User: A lone tyrosine stands out in this site, on a helix rich in alanines and lysines. The target is a Bet v I/Major latex protein domain-containing protein from Pentapetalae, possibly just one domain of it, and the binder is a 63-residue minibinder.

Target sequence: MGSSTFTEERSSPVPAGKLFKALVLDSDNLLPKIMPQAFKSVETIEGDGGPGTIKKMNFTEGTEFKNLKNRIDALDKERMTYAHTIIEGGALQDKAESISYEVKFEATADGGCKVTNVSKYNLKSGAKIGEEQLKEAKAKSIAIFKAVEAYLLANPAAYV

Starting binder: SYEEELRELAEELEEADEAEQEEIIDKMFEVLEKMGIGPIERPIAVGNVIFRAIERMRRRRRR

Predicted structure:
């Protein structure tokens, strides 16, 4: 069984605390609201929001995937770190057993935020992630980040 | 026109690497602002443009 690991960094003028609240703590409510063309709903299948919690994200009809199940592996509000794993559906398709993520939000000197994400594709035997699949995944990630950023910049009172 | 500008940016996005994608998305927000689209609607509009571009990339890959 092979694996592929990718590191991505993004910067924003939005303060780290607001980004963390929007992208991690309240994304279940926010994403369907601001990106209804992609996200339909999120429901908790198991757990209370701590490590081991499994959430099912339902995508809007007509999109590439029907749903995925995401497990919370670790959540640290003080350090603004979040670890989670897609265990079913979504981008796993027929290539990955799971995809795990470790996300960190760091305040920058200018009052903004640097977000670092490390993703690890736990690949099925003989599988690899194609260049085009990686481009699609990165484009979706950037779309989500920029949509949330734009919302927060337009709504300065949100997640204060 | 602004609509043509958005379509061209979406086509450019299909070919872009990660750094280029971020710049292109920023330009999309600028164009939408110039079109008078409000701050609540802009993220929705950008999302629509991007997801349509992703669907075109997916169809090309299947061919």
């Amino acid at each position: 069984m092979g694996s592929s690991t990718f590191t991505e960094e993004r910067s924003s003028p939005v303060p780290a605390g607001k980004l963390f609240k929007a992208l991690v703590l309240d994304s279940d409510n926010l994403l369907p609201k601001i990106m209804p063309q992609a996200f339909k709903s999120v429901e908790t299948i198991e757990g209370d929001g701590g490590p081991g919690t499994i959430k099912k994200m339902n995508f809007t009809e007509g999109t590439e995937f029907k749903n995925l199940k995401n497990r919370i592996d670790a959540l640290d509000k003080e350090r603004m770190t979040y670890a989670h794993t897609i265990i079913e559906g979504g981008a796993l398709q027929d290539k990955a057993e799971s995809i795990s993520y470790e996300v960190k939000f760091e305040a920058t000197a200018d009052g903004g935020c640097k977000v670092t994400n490390v993703s690890k594709y736990n690949l099925k035997s003989g599988a690899k992630i194609g260049e085009e699949q990686l481009k699609e995944a990165k484009a979706k990630s950037i779309a989500i980040f920029k949509a949330v950023e734009a919302y927060l910049l337009a709504n300065p009172a949100a997640y204060v | 026109s602004y609509e043509e500008e958005l379509r061209e940016l979406a086509e450019e996005l299909e070919e872009a690497d990660e750094a280029e994608q971020e710049e292109i998305i920023d330009k999309m927000f600028e164009v939408l602002e110039k079109m008078g689209i409000g701050p609540i609607e802009r993220p929705i509009a950008v999302g629509n443009v991007i997801f349509r571009a992703i669907e075109r990339m997916r169809r090309r890959r299947r061919r």

How do they fit together?

Reply: That tyrosine is the target's Y151, and the site also takes in nearby loops, including M35 to A38. The starting binder has no reliably predicted position against the target. It is our first template, the best design so far, on which each variant is built. All structures and binding changes here come from a computer model's assessment of predicted interfaces, not from measurements.

User: What does I25L do in the binder's second helix?

Reply: Computed binding goes down. Leucine keeps the greasy character and only moves the branch point, but neither design docks convincingly, so there are no dependable contacts to explain the drop.

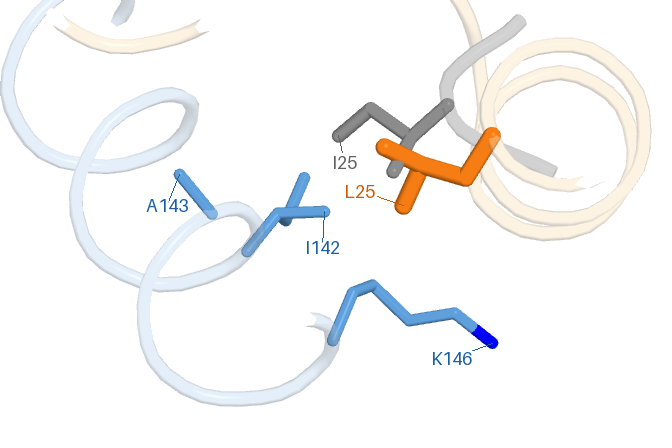
I25L beside target I142, A143 and K146, with the old side chain gray, the new one orange and target residues blue. Each close-up shows one of several predicted models, with close polar atoms joined by dashes; the text counts only contacts that most of the models share.

User: And G47F, in the third helix?

Reply: Computed binding stays about level. Where glycine has no side chain to offer, the phenylalanine ring lies against target M35, A38 and A143. Those are suitable nonpolar partners, yet reaching them brings no clear gain, and the template keeps its glycine.

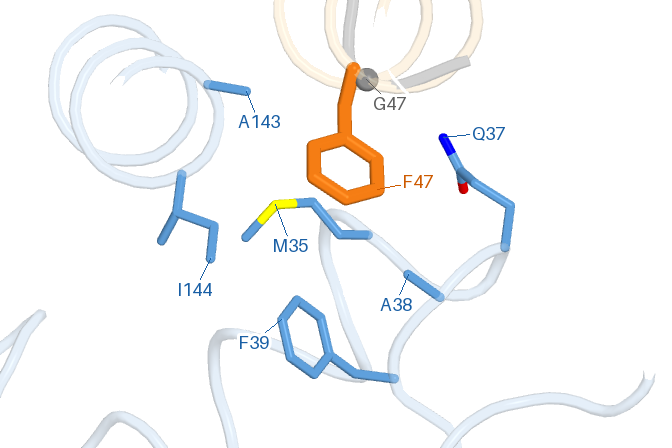
G47F with target M35, Q37, A38, F39, A143 and I144.

User: What about E18P, at the start of the second helix?

Reply: There is little change in computed binding. Proline is often tolerated in a helix's first turn, and here it touches target K138. Trading the acid for this small ring is not enough to replace the template.

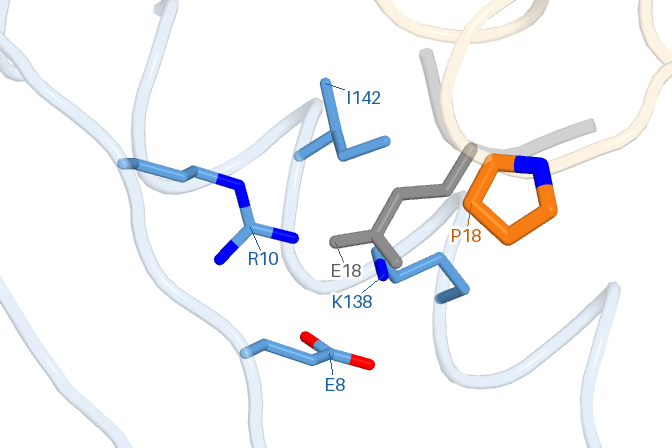
E18P with target R10, K138 and I142.

User: How does D26L/F29L fare?

Reply: It sends computed binding down. The second helix loses a negative charge and an aromatic ring together. With the docking uncertain before and after, neither loss can be singled out.

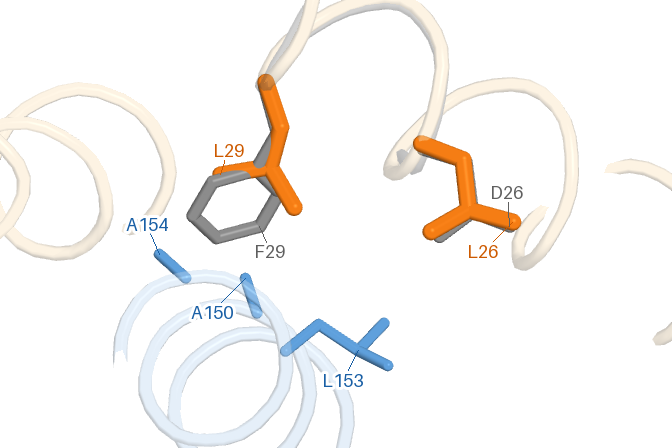
D26L/F29L near target A150, L153 and A154, with the old binder laid onto the new pose.

User: And D26V/F29L?

Reply: Computed binding is roughly that of the template, which stays. This variant differs from the previous one only at binder position 26, so valine does better than leucine there alongside F29L. The placement is still too doubtful to say why.

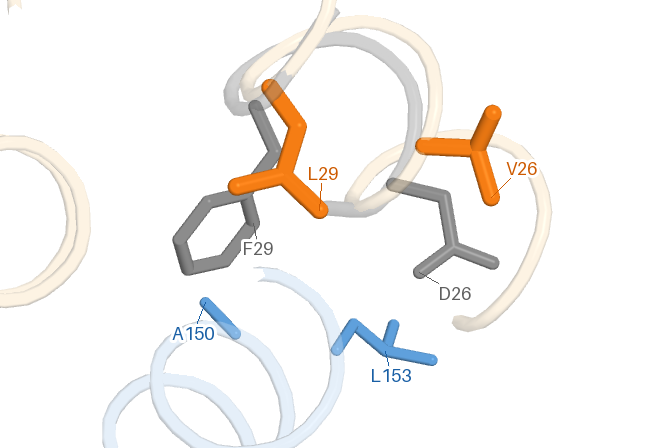
D26V/F29L near target A150 and L153, with the old binder overlaid on the new pose.

User: What happens with E18Q?

Reply: Computed binding hardly moves. Glutamine keeps glutamate's shape without its charge and, like proline, rests against target K138. Simply removing this charge appears insufficient, and the swap is not kept.

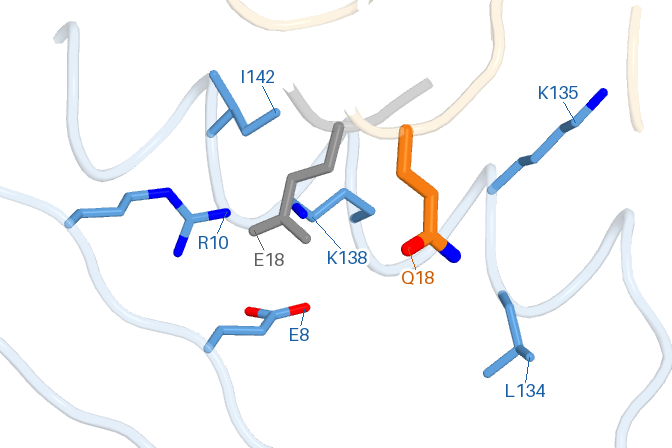
E18Q with target L134, K135, K138 and I142.

User: What about P43R/I44G in the third helix?

Reply: Down goes computed binding. The pair adds a long, charged side chain and replaces a hydrophobic one with glycine, which tends to loosen helices. Either could hurt, but there is no trustworthy docked structure to tell them apart.

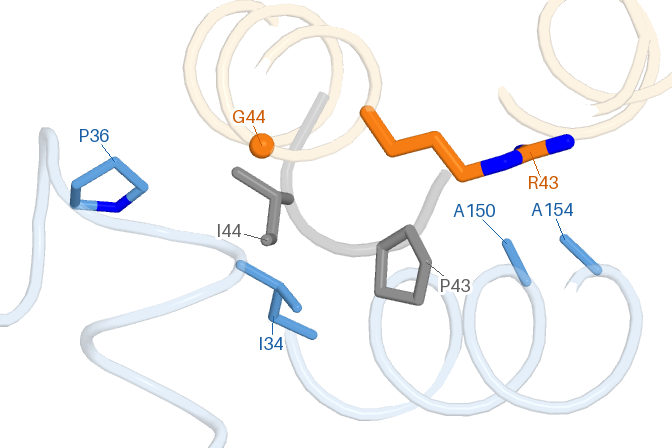
P43R/I44G near target I34, P36, A150 and A154, with the old binder laid onto the new pose.

User: And R61K, near the binder's C-terminus?

Reply: It leaves computed binding about where it is. Both side chains are long and positive, and the binder's placement remains unresolved with either. The starting sequence is still the template.

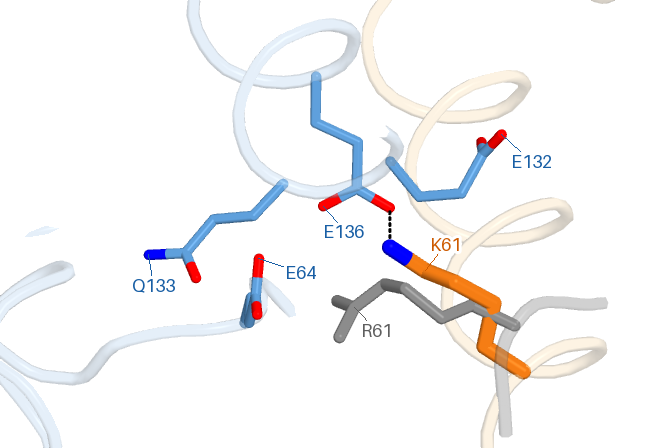
R61K with target E64, E132, Q133 and E136.

User: How about E18M/Q21V, both in the second helix?

Reply: Computed binding goes up, and this becomes the template. Where there was no dependable interface, binder M18 now nestles against target L134, K135 and K138, with a backbone hydrogen bond to K138. Binder V21 meets target K135, K138 and A139.

A lysine has a long hydrocarbon stem beneath its charged tip, so these nonpolar side chains plausibly suit a surface that looks polar from its sequence. The swaps arrive together, so neither gets the credit alone.

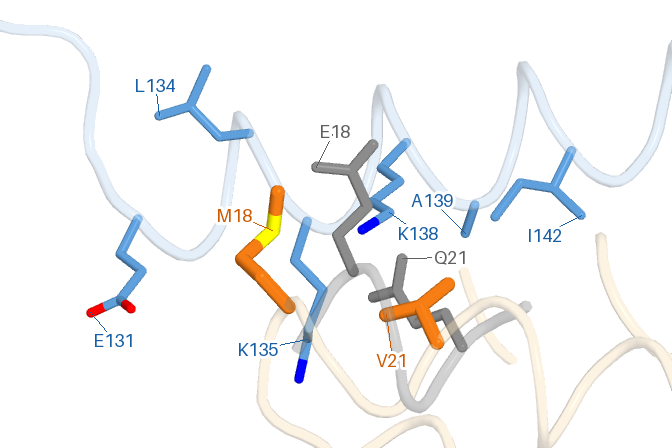
E18M/Q21V with target L134, K135, K138 and A139, with the old binder overlaid on the new pose.

User: What does D17W do in the loop just before that helix?

Reply: Computed binding falls. The aspartate only grazes target K135, while tryptophan lies against it, and salt bridges form from binder E14 to target K138 and from binder E22 to target K146. However, the backbone hydrogen bonds linking binder L13, E14 and A16 to target K135 disappear. The bulky ring may disturb that arrangement at a cost the new contacts cannot repay, so D17 stays.

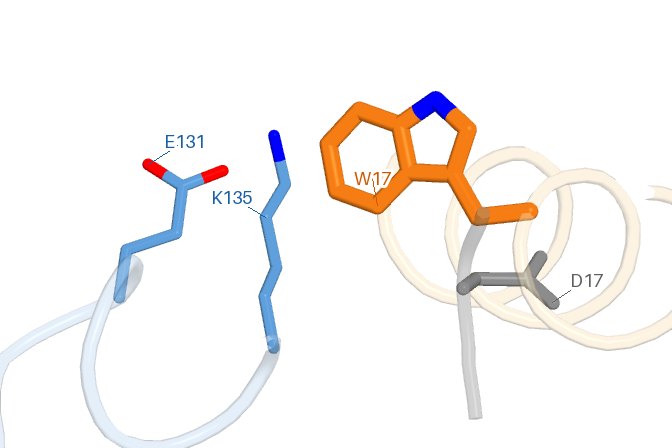
D17W with target E131 and K135, with the old binder laid onto the new pose.

User: And P43I/I50V, in the third helix?

Reply: Computed binding goes up sharply, making this the new template. Proline at binder position 43 touches target A147 and Y151; isoleucine keeps those and also reaches I34 and A150. At binder position 50, the smaller valine retains target A143 and adds A139. Elsewhere, binder E22 forms a salt bridge with target K146, and binder R58 meets target F65.

Isoleucine may fill the hydrophobic patch by the tyrosine more fully, while valine may let the helix sit closer to the alanines. Their separate shares of the gain are unknown.

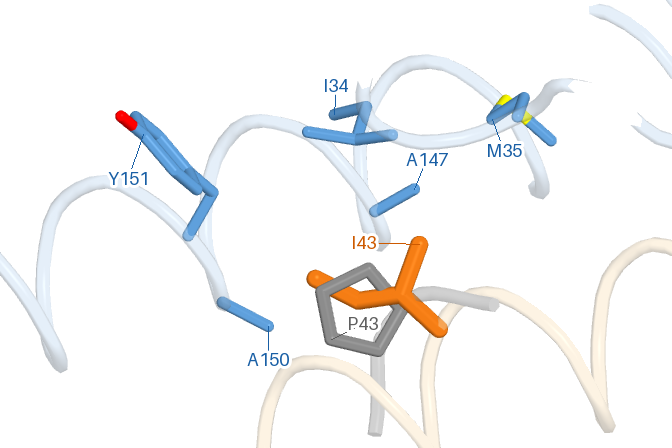
The P43I swap of P43I/I50V, with target I34, M35, A147, A150 and Y151.

User: What about L13F in the first helix?

Reply: This variant takes computed binding down. Phenylalanine preserves the backbone hydrogen bond to target K135 and reaches A139, and binder R61 gains a salt bridge to target E132. But binder I25 and I54 lose target A139, and binder F51 loses target M35. The ring seems to crowd out packing that already works, so leucine remains.

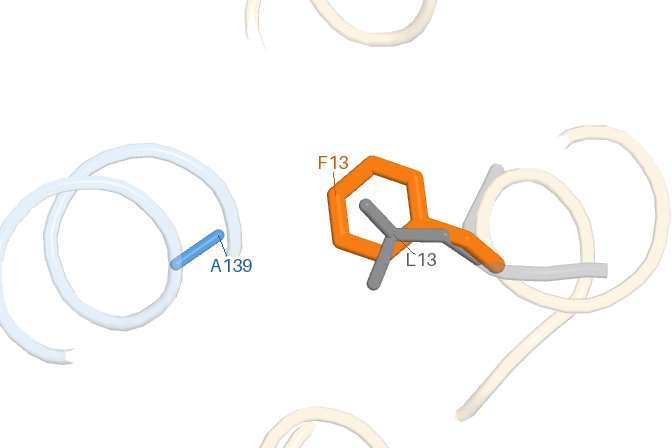
L13F beside target A139.

User: What does R58K do, late in the third helix?

Reply: Computed binding is essentially unchanged. Arginine lies against target E64 and F65 and forms a salt bridge with E136, but sits near the similarly charged K140. Lysine gives up those interactions apart from E64, which becomes its salt-bridge partner. The losses and gains may cancel, and the template keeps arginine.

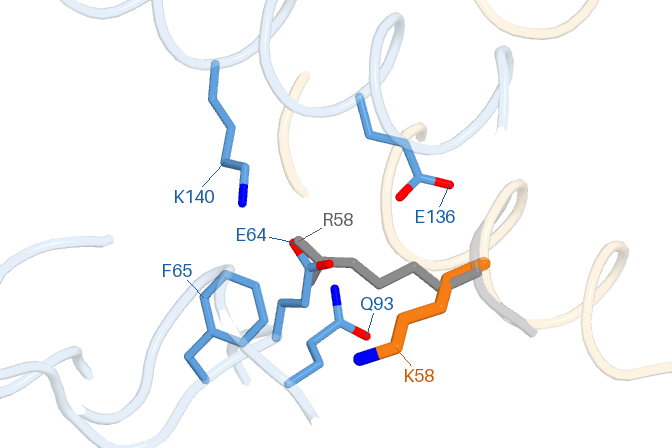
R58K with target E64, F65, E136 and K140.

User: And G47T?

Reply: Computed binding rises, and threonine joins the template. Glycine only brushes target M35 and Q37, whereas threonine sits against both. Its methyl group suits methionine and its hydroxyl suits glutamine, so it probably fills a small gap of mixed character. Phenylalanine brought no gain here, though on the starting template, which limits the comparison.

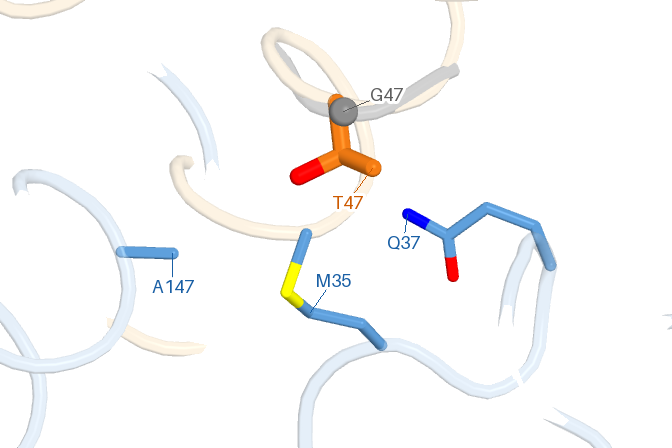
G47T with target M35, Q37 and A147.

User: How does I54V fare, further along that helix?

Reply: Up goes computed binding, and this swap is carried forward too. Isoleucine touches target E136, A139 and K140; valine lets go of A139 and keeps the others. Meanwhile, binder M18 reaches target E131, binder I44 reaches target P36, and binder T47 reaches target A143. Removing one carbon may let the binder settle more snugly along its length.

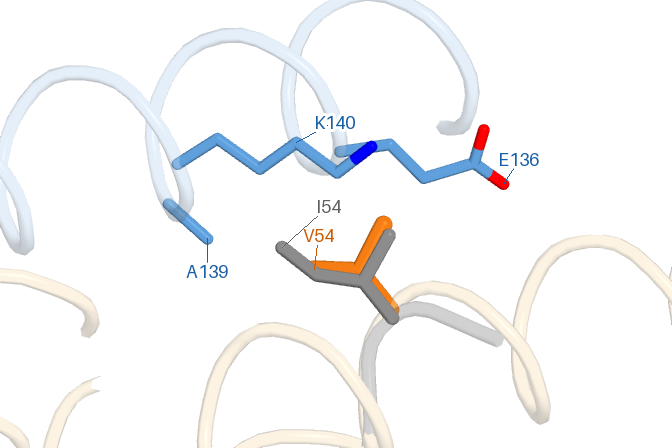
I54V with target E136, A139 and K140.

User: What does R58K do on this template?

Reply: Computed binding again holds about steady. This time both arginine and lysine touch target E64 and E136, form a salt bridge with E64 and lie near the positive K140. Lysine loses target F65, while binder I43 and I44 slip off target I34 and P36, respectively. Those losses make little evident difference, and arginine stays.

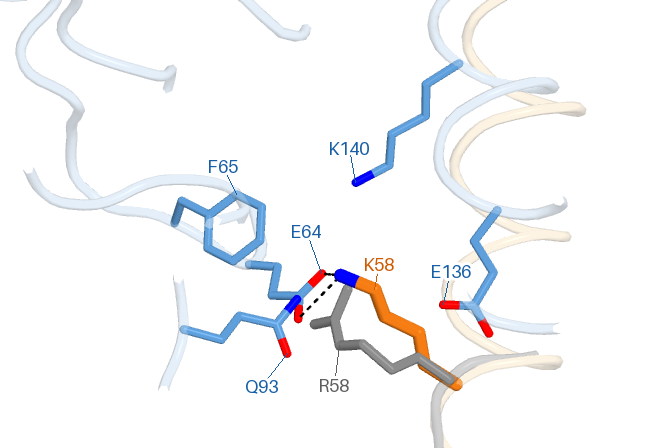
R58K on the updated template, with target E64, F65, E136 and K140.

User: And E55K/R58H?

Reply: The pair has no clear effect on computed binding. Binder E55 touches target E64; lysine, a better charge match, extends that contact to G62 and T63. Histidine at binder position 58 keeps target E64 and F65 and gains a backbone hydrogen bond to E136, shedding both the E64 salt bridge and the like-charge approach to K140.

Binder F51 and R61 pick up target F39 and E132, but binder I43, I44 and T47 lose target I34, P36 and A143, respectively. Gains toward one end of the helix may offset losses toward the other, and the template stands.

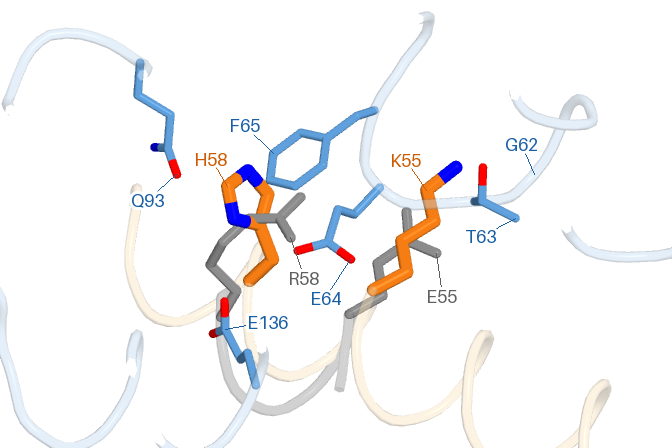
E55K/R58H with target G62, T63, E64, F65 and E136.

User: Which design comes out best, and what does this target want?

Reply: The best carries E18M/Q21V/P43I/G47T/I50V/I54V. Its computed binding is far above the start's, and its interface is predicted with confidence.

Final binder: SYEEELRELAEELEEADMAEVEEIIDKMFEVLEKMGIGPIERIIAVTNVVFRAVERMRRRRRR

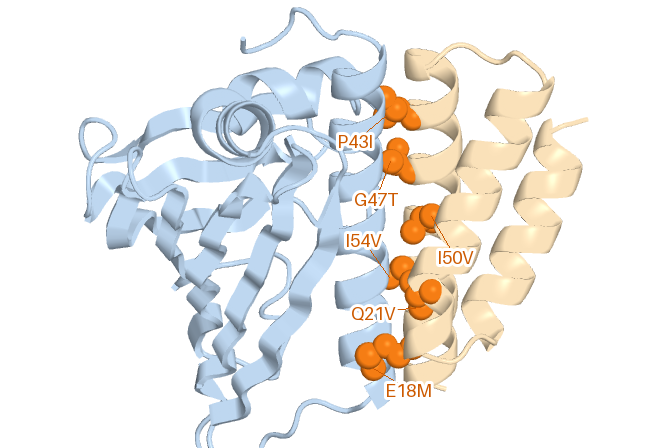
The whole final complex, with the target pale blue, the binder pale orange and the side chains that differ from the start as orange spheres.

The predictions favor nonpolar side chains sized to fit along the target's helix from E131 to A154. On the binder's second helix, M18 and V21 cover the region around target K135, with I25 against target A139 and I142. On the third, I43 fills the patch by target I34 and Y151, while the compact V50 and V54 suit the stretch from target E136 to A143. Facing the target's loop, binder T47 offers a small, partly polar side chain that hydrogen-bonds to Q37 in the final model, and binder F51 lies among target M35, A38, K140 and I144.

Polar contacts frame this core. The binder backbone at L13, E14 and A16 holds target K135, binder E22 and D26 pair with target K146, and binder R58 and R61 pair with target E64 and E136. Many of these are seen in the model without being tested singly, and position 58 tolerates lysine.

The predictions argue against large aromatic rings at binder positions 13 and 17, which gain contacts of their own while others are lost. I25L, D26L/F29L and P43R/I44G are also disfavored, though only on the uncertainly docked start. Overall, they favor side chains that fill small gaps and leave neighboring packing and backbone hydrogen bonds intact.